# A nanobody against a Shewanella DUF7035 domain

A loop phenylalanine, touched by both CDR1 and CDR2 of the starting nanobody, marked this site on a DUF7035 domain-containing protein from Shewanella ulleungensis. Nothing here was made or tested; structures and outcomes alike were computed.

Target: MLKLFNYLLLLFCISFDSIADDLTPPVLEGFEITTKNVDVSESSQQVTVLLTITDESSVQPPNVVAKSVLNDSSTGFGVVRLISGDNINGTWEVKLTVPKGATAGEWRVSLFPLTDIAGNSTSFGPGVQFDNSFFVGSNSSDLD

Starting nanobody: EVQLVESGGGLVQAGGSLRLSCVASGIISSIIMAAWYRQPPGNERDWVATIFKETTAYADSVKGRFTVSRDNAKNTLYLQMNSLEPEDTATYYCWDGFDYIWGQGTLVTVSS

Structure prediction before any mutation:
């Protein structure tokens, strides 16, 4: 009786390991745009985004871009670095460059799906949970 | 208001091809960053492909078989699906990465 029960537990443990394998996508735990306003009248400006990401295996570096709500004026891909923690639980800094003379007004940050080394990816569904807007200004303070 | 409408789903035999369309309407001036996701029956929504300007990225499971593209003049996103397999059966959704809105989905069924 006890030996048979131990074999059933071993079979269950093996099955449990297979069920748990590679099913956990990365989780975006925090999102913050630290630079909410920039003025690109005279030069390009950087906008900094902080991402806190957890994953069971290892998240790949996030890909982040931003675009004007009015047209196709956009950044390139942000320059990414890990500033604390690691690829399992860490904070990533992303610096976006808004070009000189870019379209003024509201811009929105977007993330490519977060992926991990196991091939899982995060779905960003309806009901965005974070404030993804920043504002771009032209310098109009020159007095006549 | 912004709306996304998918079309082109249907029943296809394994090995076949389909092309999905996603038409954007409303205040969006163009689809510059958008994605396709899919939800297999009884499962969560999985990422399929993303496009930003001229850059594309694909999930490993579809790489080499699926191609995402867009037509800015028609404000339309496409997903060309070749060499379809039964595991590609899902409802396919398009997603606007800047307005964070989804289409209603279009069902693709791949029979063996």
């Amino acid at each position: 009786m006890l030996k048979l029960f131990n074999y059933l537990l071993l079979l269950f443990c093996i099955s449990f390991d297979s069920i748990a394998d590679d099913l956990t996508p990365p989780v975006l735990e925090g999102f913050e745009i630290t630079t909410k306003n920039v003025d690109v009248s005279e030069s390009s400006q950087q906008v900094t985004v902080l991402l806190t990401i957890t994953d069971e295996s290892s998240v790949q570096p996030p890909n982040v871009v931003a675009k004007s709500v009015l047209n196709d004026s956009s950044t390139g891909f942000g320059v990414v670095r890990l500033i604390s923690g690691d690829n399992i639980n860490g904070t990533w800094e992303v610096k976006l460059t808004v070009p000189k003379g870019a379209t003024a007004g509201e811009w929105r940050v977007s993330l490519f799906p977060l992926t991990d080394i196991a091939g899982n990816s995060t779905s960003f569904g309806p009901g965005v949970q974070f404030d993804n807007s920043f504002f771009v200004g032209s310098n109009s303070s020159d007095l006549d | 208001e912004v709306q996304l409408v998918e079309s082109g789903g249907g029943l296809v035999q394994a090995g076949g091809s389909l092309r999905l369309s996603c038409v954007a309407s409303g205040i969006i001036s163009s689809i510059i960053m958008a994605a396709w996701y899919r939800q297999p029956p009884g499962n969560e929504r999985d990422w399929v492909a993303t496009i930003f300007k001229e850059t594309t990225a694909y999930a490993d499971s579809v790489k080499g078989r699926f191609t995402v593209s867009r037509d800015n003049a028609k404000n339309t996103l496409y997903l060309q699906m070749n060499s379809l397999e039964p595991e590609d059966t899902a409802t396919y959704y398009c997603w606007d990465g800047f307005d964070y809105i989804w289409g209603q989905g279009t069902l693709v069924t791949v029979s063996s």

Numbering is sequential along each chain, not by antibody convention. That phenylalanine, target F112, met binder M33, T50 and F52. In CDR3, binder F98 lay across target V65, A66, K67, R108 and S110. All swaps below were in the binder.

## 1. M33L

Binding was evaluated for M33L, which was predicted neither to help nor to hurt. Leucine, also hydrophobic but branched, kept this CDR1 position against target F112 and added target S110. The starting design remained the running best.

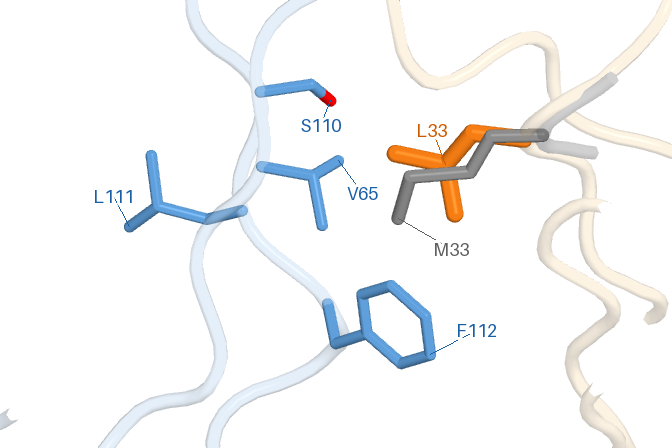
M33L beside target S110 and F112, with the old side chain gray, the new one orange and target residues blue. Only one of the repeated predictions is pictured each time, with dashes for its possible hydrogen bonds; the discussion ignores those that don't recur across predictions.

## 2. T50L/F52L

The predicted effect of T50L/F52L was reduced engagement relative to the running best. Both CDR2 residues had touched target F112, and F52 also reached target V65 and F77. The candidate could not be placed reliably and was dropped; losing a ring among aromatic neighbors may have contributed.

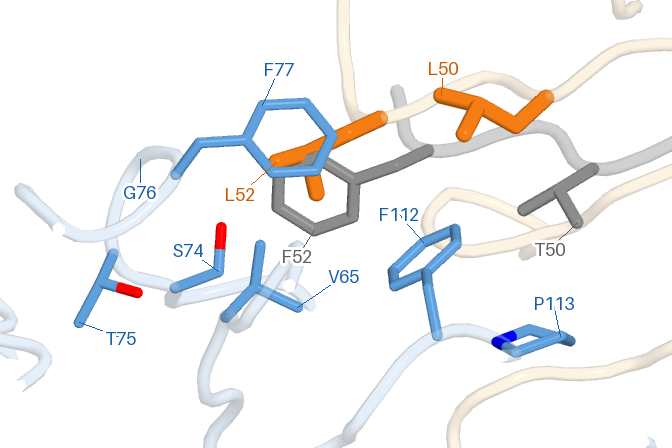
T50L/F52L near target V65, F77 and F112.

## 3. I32P/F98S/Y100L

The computed consequence of I32P/F98S/Y100L was greatly weakened binding. Binder I32 had rested against target K67 and D72, and Y100 against target F130. Proline restricts the backbone and serine cannot cover F98's broad footprint, but without a dependable pose neither could be blamed. The swaps were discarded.

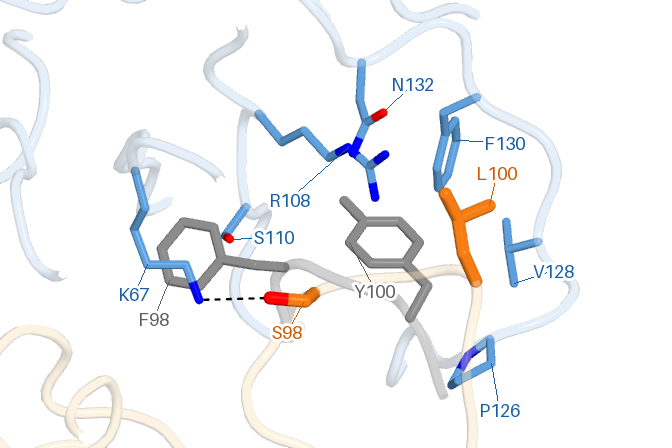
F98S/Y100L near target K67, R108, S110 and F130.

## 4. I32L/A57K/Y100E

For I32L/A57K/Y100E, the model expected binding to rise sharply. Binder L32 kept its predecessor's contacts, and K57 gave CDR2 a new one with target F112. In CDR3, E100 left target F130 to hydrogen-bond with the backbone of target G127 and V128, plausibly because a carboxylate suits the free amides at a helix's start.

Binder D99 lost its salt bridge to target R108, and binder W102 its hydrogen bond to target F124. No swap could be credited alone, and all were carried into the new running best.

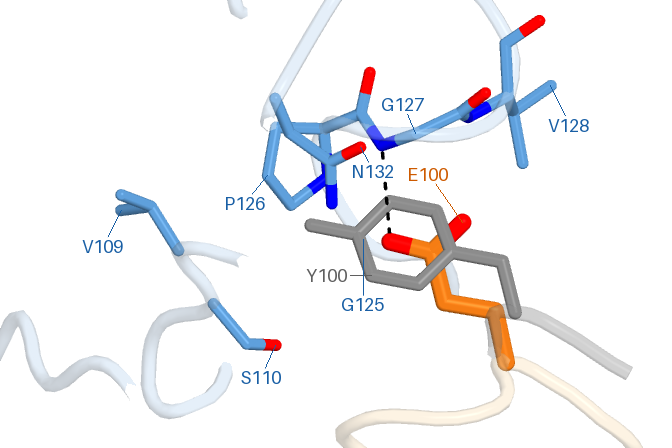
Y100E beside target G125, P126, G127 and V128.

## 5. T50Y/T55K

Modeling suggested that, upon T50Y/T55K, the binder lost much of its affinity. Tyrosine kept target F112 and reached target N63 and F77 but left P113, while lysine still touched F77. Binder S30 lost its hydrogen bond to target D72, and framework W47 lost target T115 and S121. Added CDR2 bulk may have unseated these other contacts, and the pair was dropped.

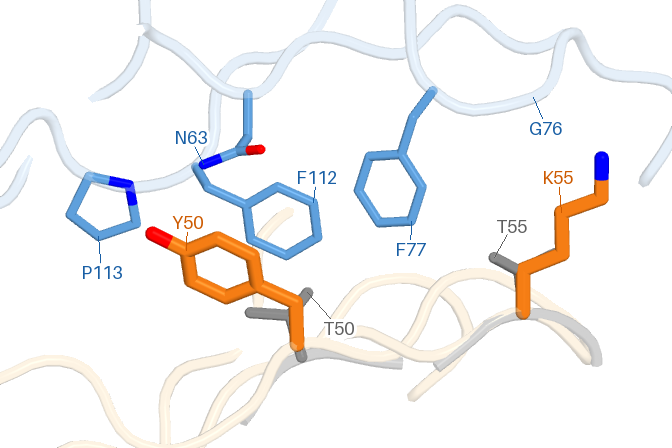
T50Y/T55K near target N63, F77 and F112, with the old binder laid onto the new pose.

## 6. T55M/G97S/F98Y

T55M/G97S/F98Y appeared highly detrimental to predicted binding. Methionine still met target F77, but serine lost the backbone hydrogen bond from binder G97 to target S110. Tyrosine touched target K67 and R108 while leaving V65, A66 and S110, and binder E100 lost its backbone partners. CDR3 may have lacked room for the additions. None was kept.

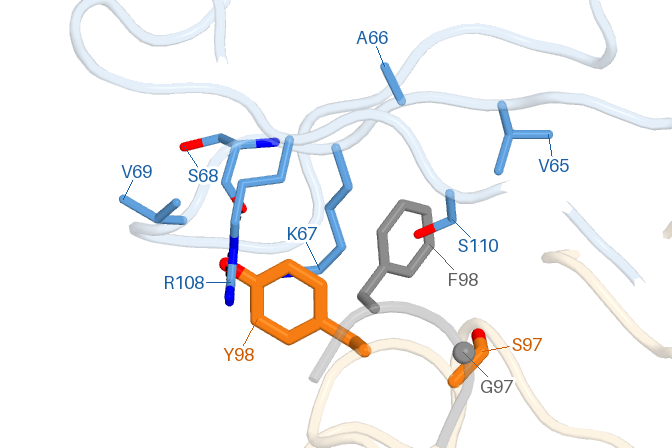
G97S/F98Y near target V65, K67, R108 and S110.

## 7. F52L

Evaluated alone, F52L was predicted to hurt binding badly. Leucine kept target V65 and F77 and added G76, but lost F112. The pose shifted, bringing binder W95 onto target F112 and P113 and pulling framework Y37 off target T122 and S123. The ring, which was retained, probably set the binder's position by spanning the target's phenylalanines.

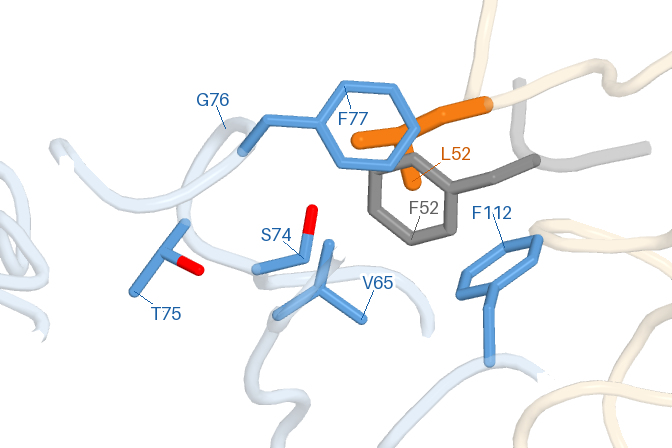
F52L among target V65, G76, F77 and F112.

## 8. I28N/M33F/E100Y

With I28N/M33F/E100Y, modeled engagement fell far below the running best. Asparagine gave up a faint contact with target V69 and L70, and phenylalanine touched the same residues as methionine. Tyrosine rested against target V128 without glutamate's backbone hydrogen bonds, a plausible but unisolated cost. The candidate was set aside.

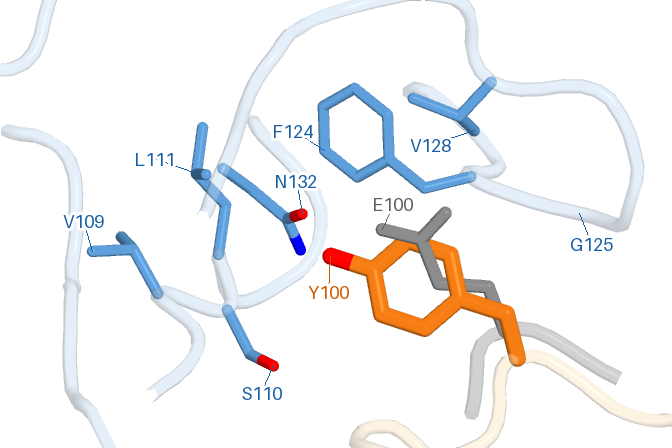
E100Y near target G125 and V128.

## 9. G97I/F98Y

G97I/F98Y greatly weakened predicted binding and was dropped. No reliable pose emerged to show what became of binder G97's bond to target S110 or F98's packing. As in candidate 6, a side chain at 97 and a hydroxyl at 98 may have crowded this strand surface.

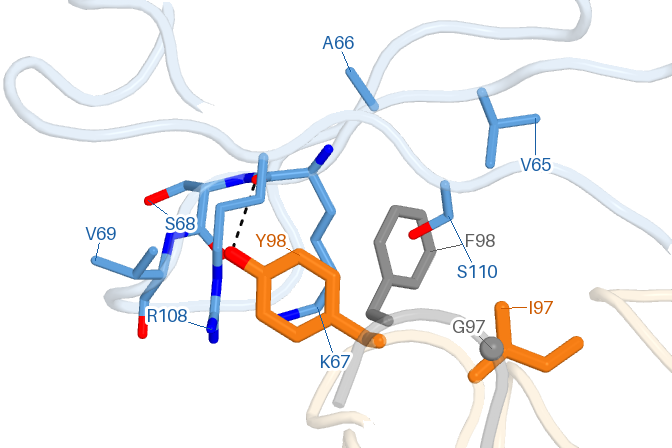
G97I/F98Y near target V65, A66, K67 and S110.

## 10. S30Q/T55L/K57F

For S30Q/T55L/K57F, the model expected binding to fall steeply. The swaps enlarged the binder's hydrogen-bond partner for target D72 and put bulkier hydrophobes near target F77 and F112. An uncertain pose left the cause unexplained, and the running best stood.

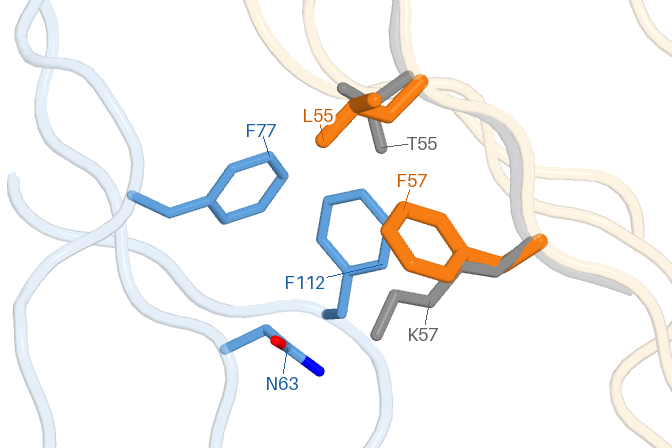
T55L/K57F near target F77 and F112, with the candidate laid onto the earlier design's pose.

## 11. M33F/K53G/T55V

Modeling suggested that M33F/K53G/T55V cost the binder much of its affinity. Phenylalanine and valine preserved their positions' contacts, but glycine removed binder K53's hydrogen bond to target S74, and binder L32 left target D72. Either the missing bond or the larger residue at 33 could have mattered. The swaps were not kept.

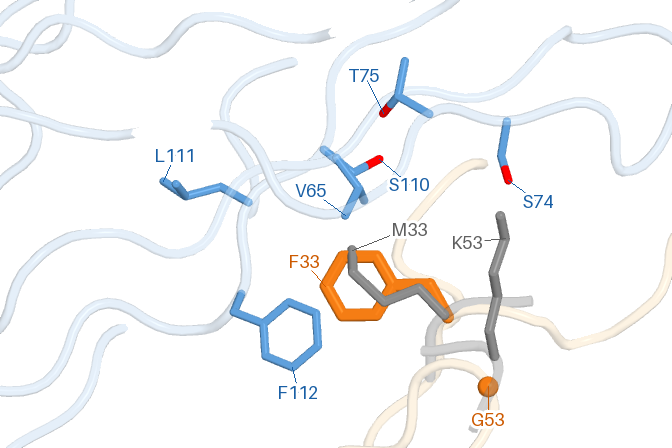
M33F/K53G near target S74, S110 and F112.

## 12. M33L

M33L now appeared beneficial to predicted binding. Leucine kept target S110 and F112 while releasing V65 and L111. Binder L32 left target D72, but nearby S29 gained a hydrogen bond to target K67 and S30 a backbone bond to D72.

A shorter side chain may have let CDR1 settle differently. The swap had been neutral in candidate 1, so its value apparently depended on the swaps from candidate 4. It joined the running best.

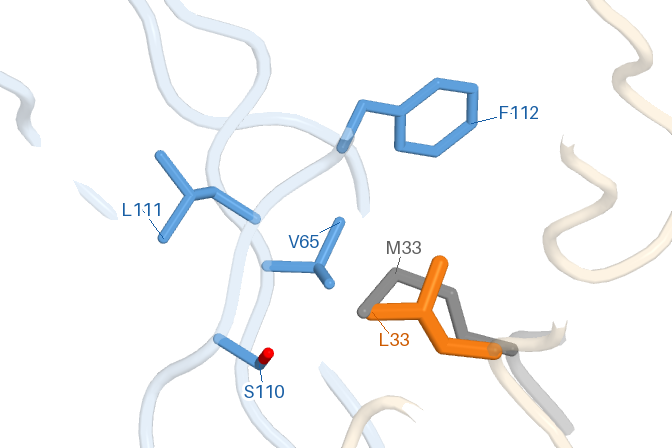
M33L near target V65, S110, L111 and F112.

## 13. L33F

L33F was evaluated next and predicted to hurt binding severely. Phenylalanine regained target V65 and L111, and binder L32 returned to target D72, so the contacts did not explain the loss. The rigid ring may have fitted poorly where flexible methionine had been tolerated. Leucine stayed.

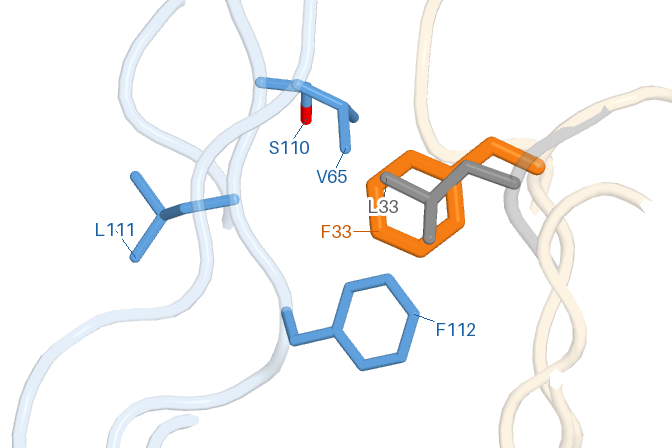
L33F among target V65, S110, L111 and F112.

## 14. I51M/F98Q

Modeled engagement with I51M/F98Q was far lower than with the running best. Binder I51 had made no steady target contact, whereas F98 had covered the target strands from V65 to K67 and at R108 and S110. Replacing that ring with a polar amide was the likelier cause, though no trustworthy pose supported this. Both swaps were dropped.

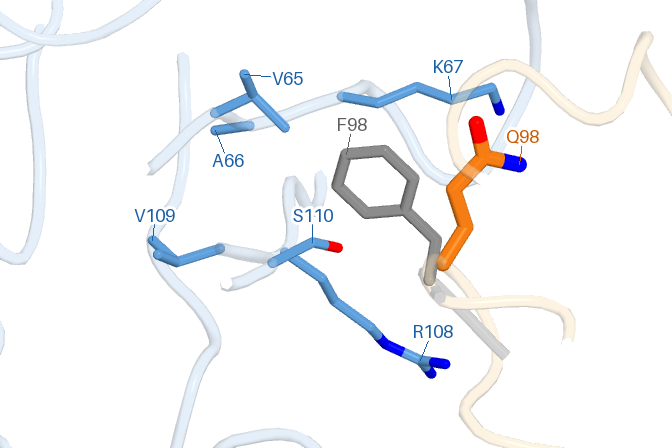
F98Q near target V65, K67, R108 and S110.

## 15. I28N/I31L

The computed consequence of I28N/I31L was strengthened binding. In CDR1, asparagine settled against target L70, which isoleucine had only grazed, while position 31 still lacked a steady contact. Binder L32 regained target D72, and the bonds gained in candidate 12 disappeared. These trades did not clearly explain the gain, but both swaps were carried forward.

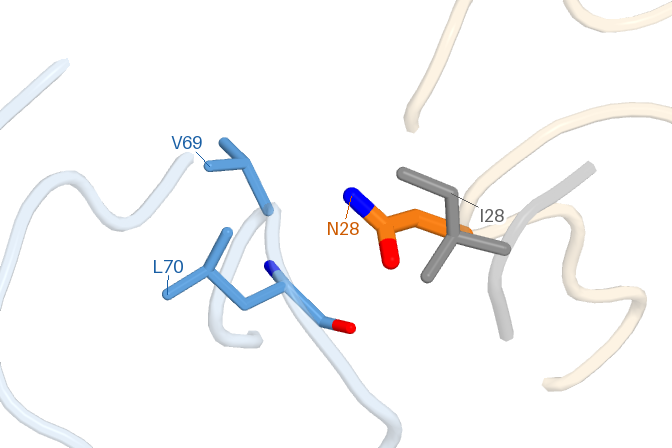
I28N beside target V69 and L70.

## The best design and what the target wants

Candidate 15 was the best overall, carrying I28N/I31L/I32L/M33L/A57K/Y100E, with a confidently modeled interface and far better predicted binding than the start.

Final nanobody: EVQLVESGGGLVQAGGSLRLSCVASGINSSLLLAAWYRQPPGNERDWVATIFKETTKYADSVKGRFTVSRDNAKNTLYLQMNSLEPEDTATYYCWDGFDEIWGQGTLVTVSS

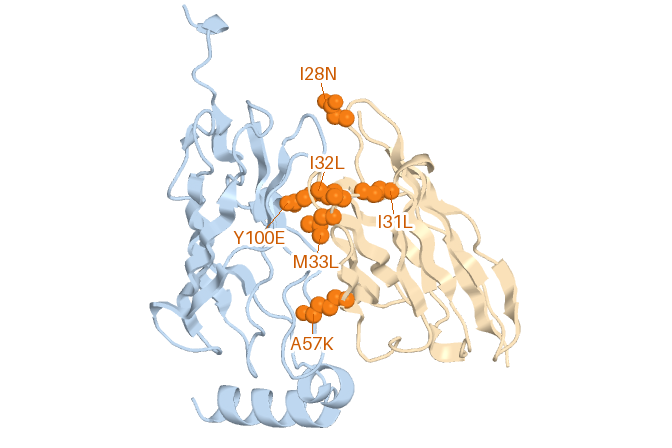
The final complex, with the target pale blue, the binder pale orange and side chains differing from the start as orange spheres.

The predictions favored phenylalanine at binder 52, spanning target V65, F77 and F112, and leucine at binder 33, against target S110 and F112. Single swaps supported both choices.

Grouped swaps suggested keeping binder G97 and F98 against the target strands, E100 for the backbone of target G127 and V128, and L32 and K57 beside target K67 and F112, respectively. The favored designs also kept small residues at binder 50 and 55, hydrogen bonds from S30 and K53 to target D72 and S74, and framework Y37 and W47 near target P113.

The predictions argued against a ring at binder 33, leucine at 52, added bulk at 50, 55 or 97, and replacing F98, although the cases against the latter positions rested only on combined swaps.